# Antibody variants against a TonB C-terminal domain-containing protein

Target, a TonB C-terminal domain-containing protein: MVPHRAAEAVKSSGSPRNPSGAGEANASSSGSPSSGPSWYYALIRDRLYAAWDQPLHLAAQNLVAKVQIFVAKDGRISKPVLLGSSGNEEFDRTALAAADQVETVGEARPSDVPETVTVTFRMVR

Starting antibody Fv, with heavy and light chains each numbered sequentially: VH: QITLKESGPTLVKPTQTLTLTCTFSGFSLSTYVYGISWIRQPPGKALEWLASIAIFDLKEYNPSLKSRLTVTKDTSKNQVVLTMTNMDPVDTATYYCARLTGDGFDYWGQGTLVTVSS VL: DIQMTQSPSSLSTSVGDRVTITCRASQDISKYVAWYQQKPGKAPKLLIYDATNLQSGVASRFSGSGSGTDFTFTISSLQPEDVATYFCQQRFDTPFTFGQGTKLEIK

All structures and binding effects here come from computation, not from measurement.

## 1. Heavy L58W

Heavy L58, in CDR-H2, rests against target R5, A42, R45 and D46, and its backbone hydrogen-bonds to D46. With tryptophan, predicted affinity falls far below that of the starting design, so leucine stays.

The variant cannot be placed reliably on the target. The bulky indole may be too large for this spot beside the target helix.

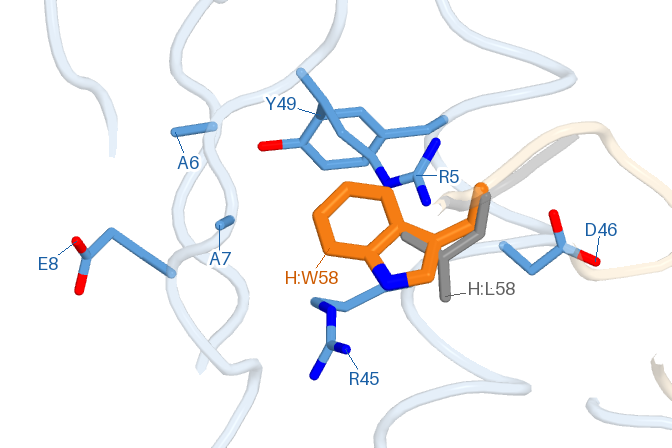
Heavy L58W near target R45, D46 and Y49, with the old side chain gray, the new one orange and target residues blue. Dashes in these pictures mark polar contacts in a single prediction; the text goes by what most predictions agree on, which may be fewer bonds.

## 2. Heavy F56R

Heavy F56, also in CDR-H2, lies against target D46, R47 and A50, with a backbone hydrogen bond to D46. In the model, F56R renders the antibody far less sticky toward the target, and it is dropped.

No dependable binding geometry emerges. Arginine probably sacrifices a nonpolar surface while bringing positive charge close to target R47.

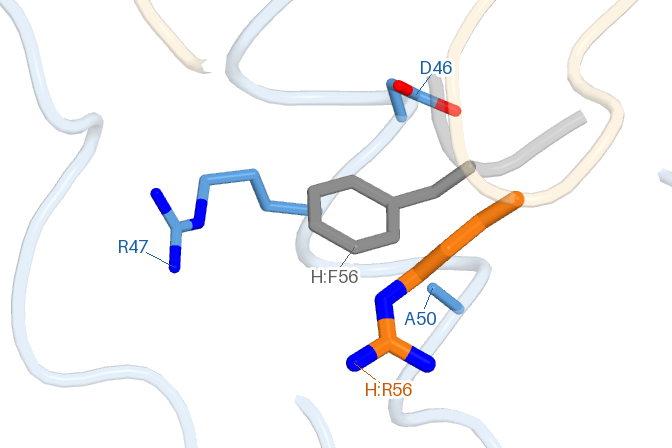
Heavy F56R with target D46, R47 and A50.

## 3. Light F96R

Light F96, in CDR-L3, only grazes target S38. In the F96R variant, predicted binding is much weaker than in the best design so far, and phenylalanine remains.

The new contacts are uncertain. This position commonly sits where the heavy and light domains meet, so a charge here might disturb the loops' support.

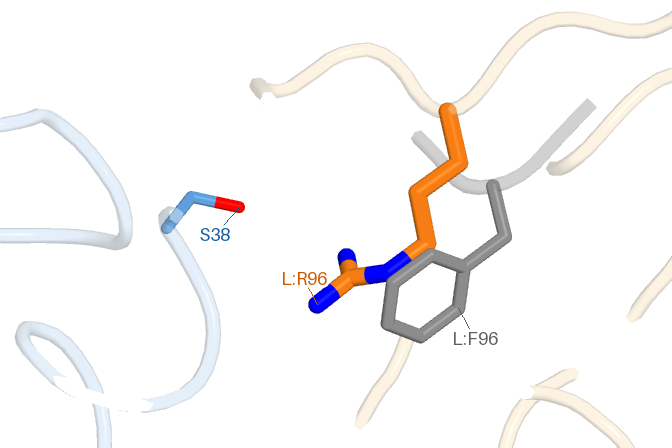
Light F96R beside target S38.

## 4. Light T94H

Light T94, in the same loop, also makes only glancing contact with target S38. All told, the T94H variant is predicted to bind far more weakly and is set aside.

Its placement on the target is unresolved. A ring may fit poorly where the small, branched threonine sits.

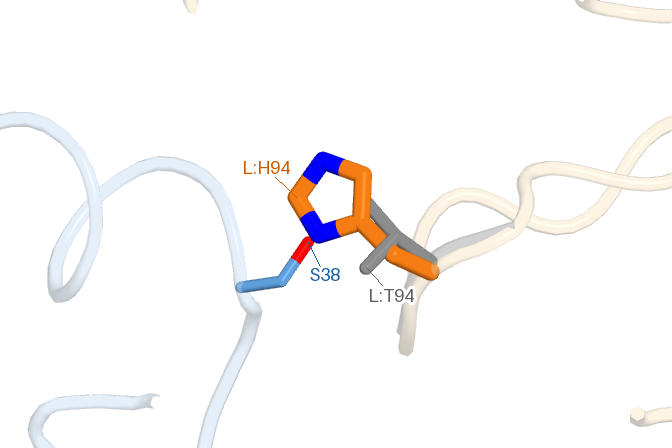
Light T94H beside target S38.

## 5. Light Q27F

Light Q27, in CDR-L1, has no lasting contact with the target. Q27F retains about the same predicted affinity and is not adopted.

The antibody shifts on the target, but phenylalanine finds no steady partner either, suggesting that this position lies outside the working interface.

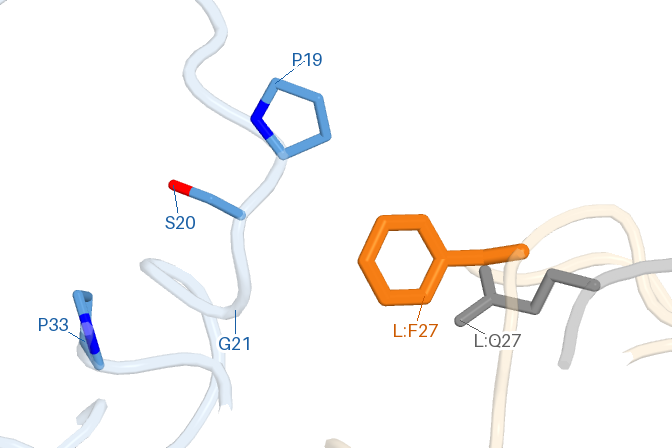
Light Q27F with target P19, S20, G21 and P33.

## 6. Heavy F56N

This mutation puts a small, neutral amide in place of the heavy-chain ring that covers target D46, R47 and A50. F56N leaves the modelled antibody much less sticky, so phenylalanine stays.

The complex is too uncertain to read contacts from. Since both arginine and asparagine fare badly, loss of the nonpolar ring is a likelier common cause than charge alone.

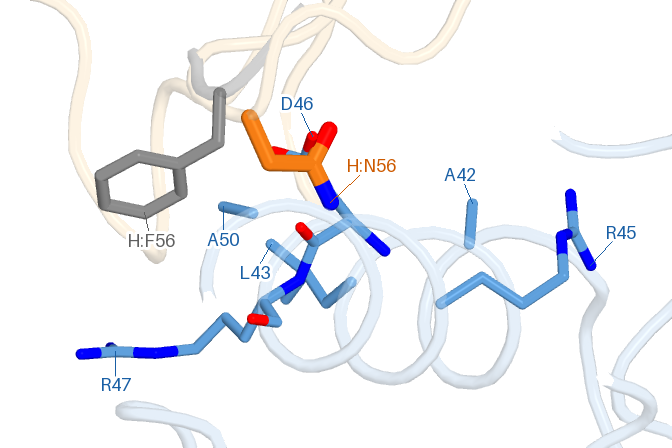
Heavy F56N with target residues including D46, R47 and A50.

## 7. Light F92W

Light F92, in CDR-L3, leans on target G36 and shares a backbone-to-backbone hydrogen bond with target S38. In the F92W variant, predicted binding is stronger, making it the best design so far.

The antibody repositions, and tryptophan spreads across target S35, G36 and P37. Its backbone keeps the bond to S38 and adds another. This target loop has little side-chain bulk, which plausibly lets a broad, flat ring lie close.

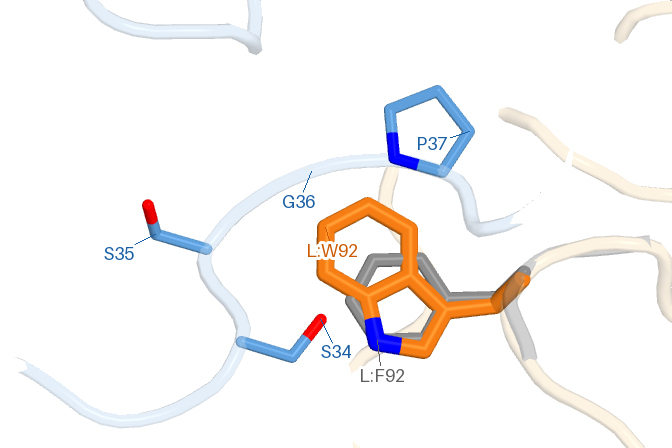
Light F92W along target S34, S35, G36 and P37.

## 8. Heavy L58F

With light W92 in place, heavy L58 contacts target A42, R45 and D46 and keeps its backbone bond to D46. All told, the L58F variant is predicted to bind about the same, and the design keeps leucine.

In a shifted pose, phenylalanine reaches target Y49 and gives up A42, while the R45 and D46 interactions persist. The gain and loss may cancel.

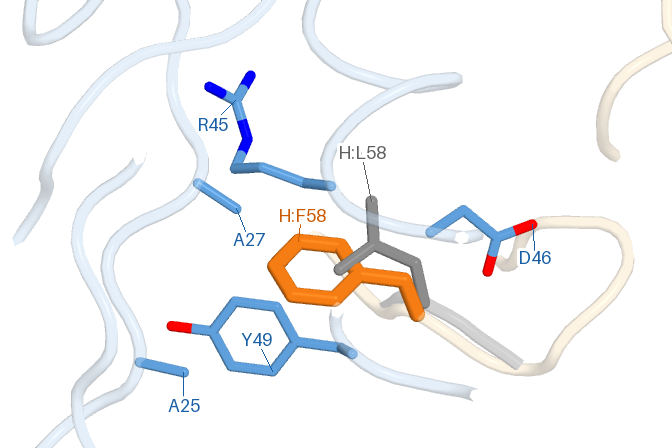
Heavy L58F with target A25, A27, R45, D46 and Y49.

## 9. Heavy G102K

Heavy G102, in CDR-H3, has no side chain and scarcely reaches target W39. With G102K, predicted affinity improves over the best design so far, and the mutation is carried forward with light F92W.

Lysine lies against target W39, a sensible pairing because its long hydrocarbon stem and positive tip both suit an aromatic ring. As the pose adjusts, heavy T31 meets target L43, heavy Y34 meets target A42, and light F96 settles onto target S38. Heavy Y32 loses its backbone hydrogen bond to target E107. The benefit may therefore come partly from reseating the whole interface.

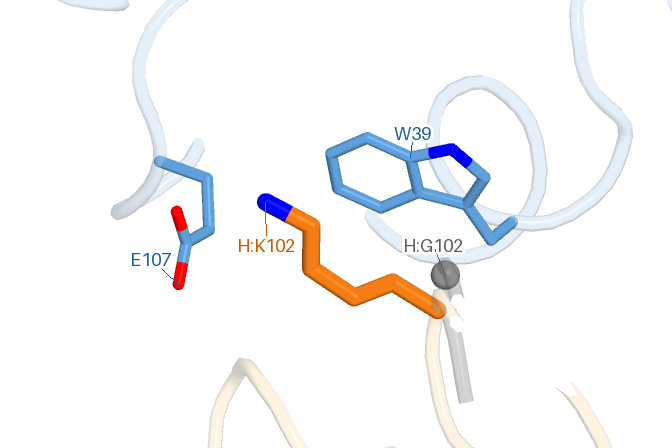
Heavy G102K with target W39 and E107.

## 10. Heavy L58F

L58F now enters a design containing heavy K102. Leucine again contacts target A42, R45 and D46, with its backbone bonded to D46. This time L58F renders the modelled antibody stickier, and it is kept.

The pose shifts, and phenylalanine contacts target R45, D46 and Y49 with the backbone bond intact, just as in variant 8. These contacts do not explain the different outcome. Perhaps the seating associated with heavy K102 suits the ring better: a mutation's value can depend on the rest of the design.

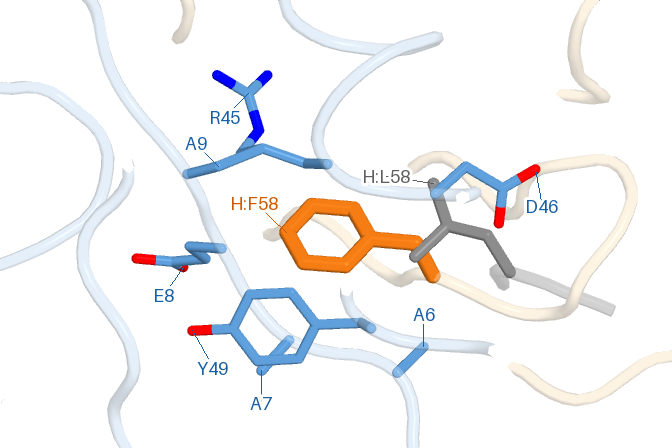
Heavy L58F with target residues including E8, R45, D46 and Y49.

## 11. Light W92V

Light W92 now spans target S34 through P37 and retains its backbone bond with target S38. In the W92V variant, predicted binding is about as strong as in the best design so far, which keeps tryptophan.

The antibody moves, and valine merely brushes target G36, P37 and S38. The contacts do not explain why this costs so little. Although tryptophan outranks phenylalanine in variant 7, a large ring appears dispensable in the present design.

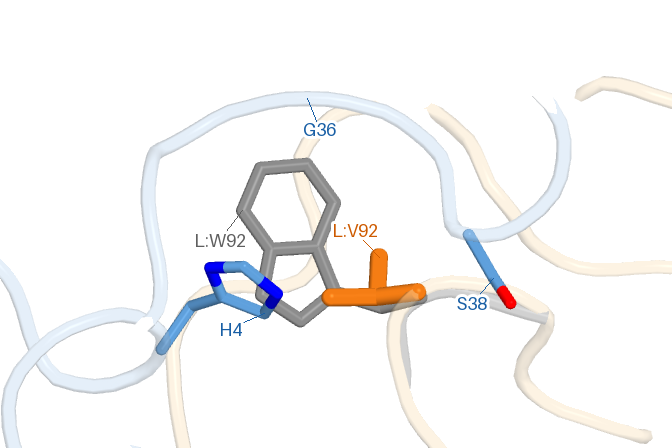
Light W92V with target H4, G36 and S38.

## 12. Heavy K59N

Heavy K59 makes no persistent target contact. It sits in CDR-H2 between heavy F58 and heavy E60, which forms a salt bridge with target R45. All told, the K59N variant is predicted to bind far more weakly and is discarded.

Asparagine has no steady partner either. In the altered pose, light S30 gains a hydrogen bond to target D112, but heavy F58 leaves target Y49 and light F96 leaves target S38. Lysine may help indirectly, by holding its neighbours in position.

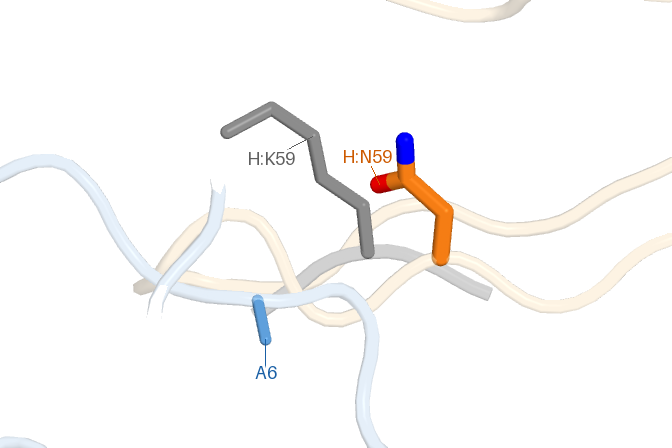
Heavy K59N with target A6.

## 13. Light R91Q

Light R91, in CDR-L3, skims target S38 and W39. Predicted affinity is essentially retained with R91Q, and the design is left unchanged.

After a shift in pose, glutamine has only faint contact with target S38. The positive charge here seems to contribute little.

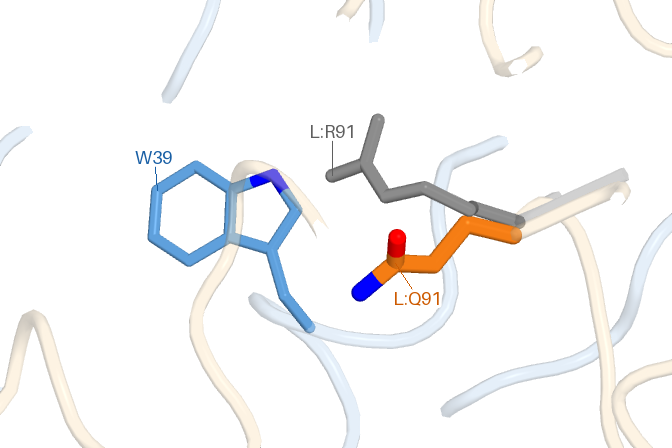
Light R91Q near target W39.

## 14. Light T94Y

Light T94 still only grazes target S38. T94Y is predicted to make the antibody far less sticky, so threonine stays.

Tyrosine makes marginal contact with target R5 and A42 as the pose changes. Light S30 gains a hydrogen bond to target D112, and the light R91 backbone gains one to target S38, so the contacts do not account for the drop. Together with T94H, the result suggests that this position accommodates rings poorly.

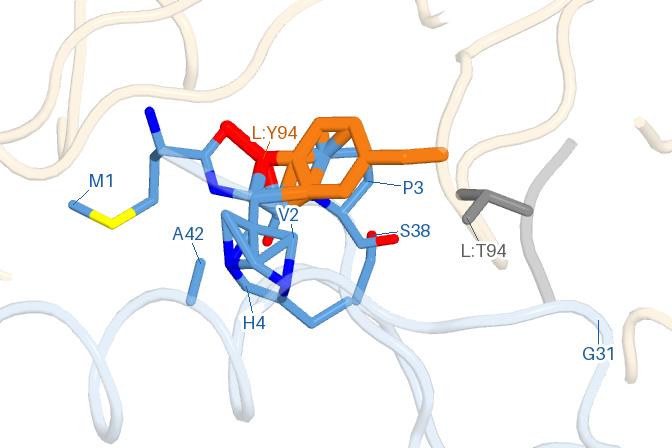
Light T94Y with target residues including H4, S38 and A42.

## 15. Light P95R

Light P95, in CDR-L3, has no consistent contact with the target. In the P95R variant, predicted binding is about as strong as in the best design so far, and proline is kept.

Arginine lies against target S28 and hydrogen-bonds to its backbone. The antibody shifts, the light R91 backbone forms hydrogen bonds with target S38, and light T94 closes onto the same serine. These gains may be offset by the loss of proline's rigidity.

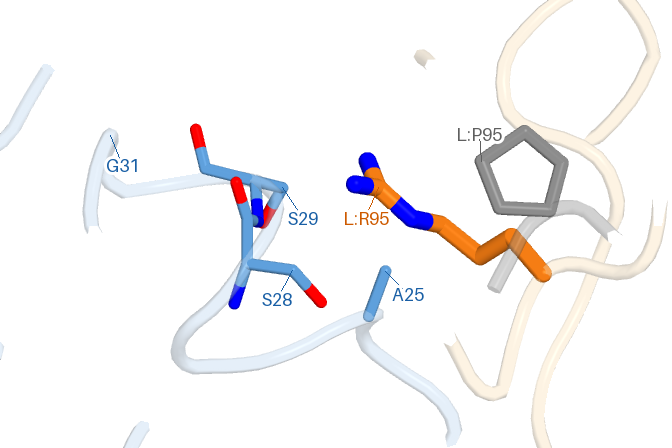
Light P95R with target A25, S28, S29 and G31.

## The final design and what the target wants

The best design overall is variant 10, which carries light F92W and heavy L58F/G102K and is predicted to bind far more strongly than the start.

Final sequence: VH: QITLKESGPTLVKPTQTLTLTCTFSGFSLSTYVYGISWIRQPPGKALEWLASIAIFDFKEYNPSLKSRLTVTKDTSKNQVVLTMTNMDPVDTATYYCARLTKDGFDYWGQGTLVTVSS VL: DIQMTQSPSSLSTSVGDRVTITCRASQDISKYVAWYQQKPGKAPKLLIYDATNLQSGVASRFSGSGSGTDFTFTISSLQPEDVATYFCQQRWDTPFTFGQGTKLEIK

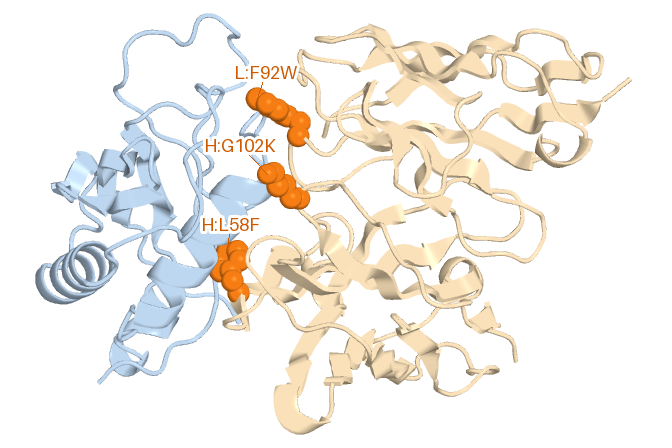
The final complex, with the target pale blue, the antibody pale orange, and the side chains of light F92W and heavy L58F/G102K as orange spheres.

The predictions favor a heavy chain that grips the helical stretch from target S38 to A50. The backbones of heavy I55, F56 and F58 hydrogen-bond to target D46, while heavy E60 pairs with target R45. Phenylalanine is preferred at heavy 56, and also at heavy 58 once heavy K102 is present. That lysine and the aromatic heavy Y34 both lie against target W39. Further polar links join heavy T31 to target E107 and heavy K66 to target E8.

The light chain covers the adjoining loop. Light Y32 contacts target P37 and hydrogen-bonds to target D112, while light W92 lies along target S34 to P37, although valine serves about as well in the final design.

The predictions argue against arginine or asparagine at heavy 56, tryptophan at heavy 58 and arginine at light 96, each tried only in the starting design. They also disfavor histidine or tyrosine at light 94 and asparagine at heavy 59. A residue that makes little or no contact with this target is not necessarily free to change.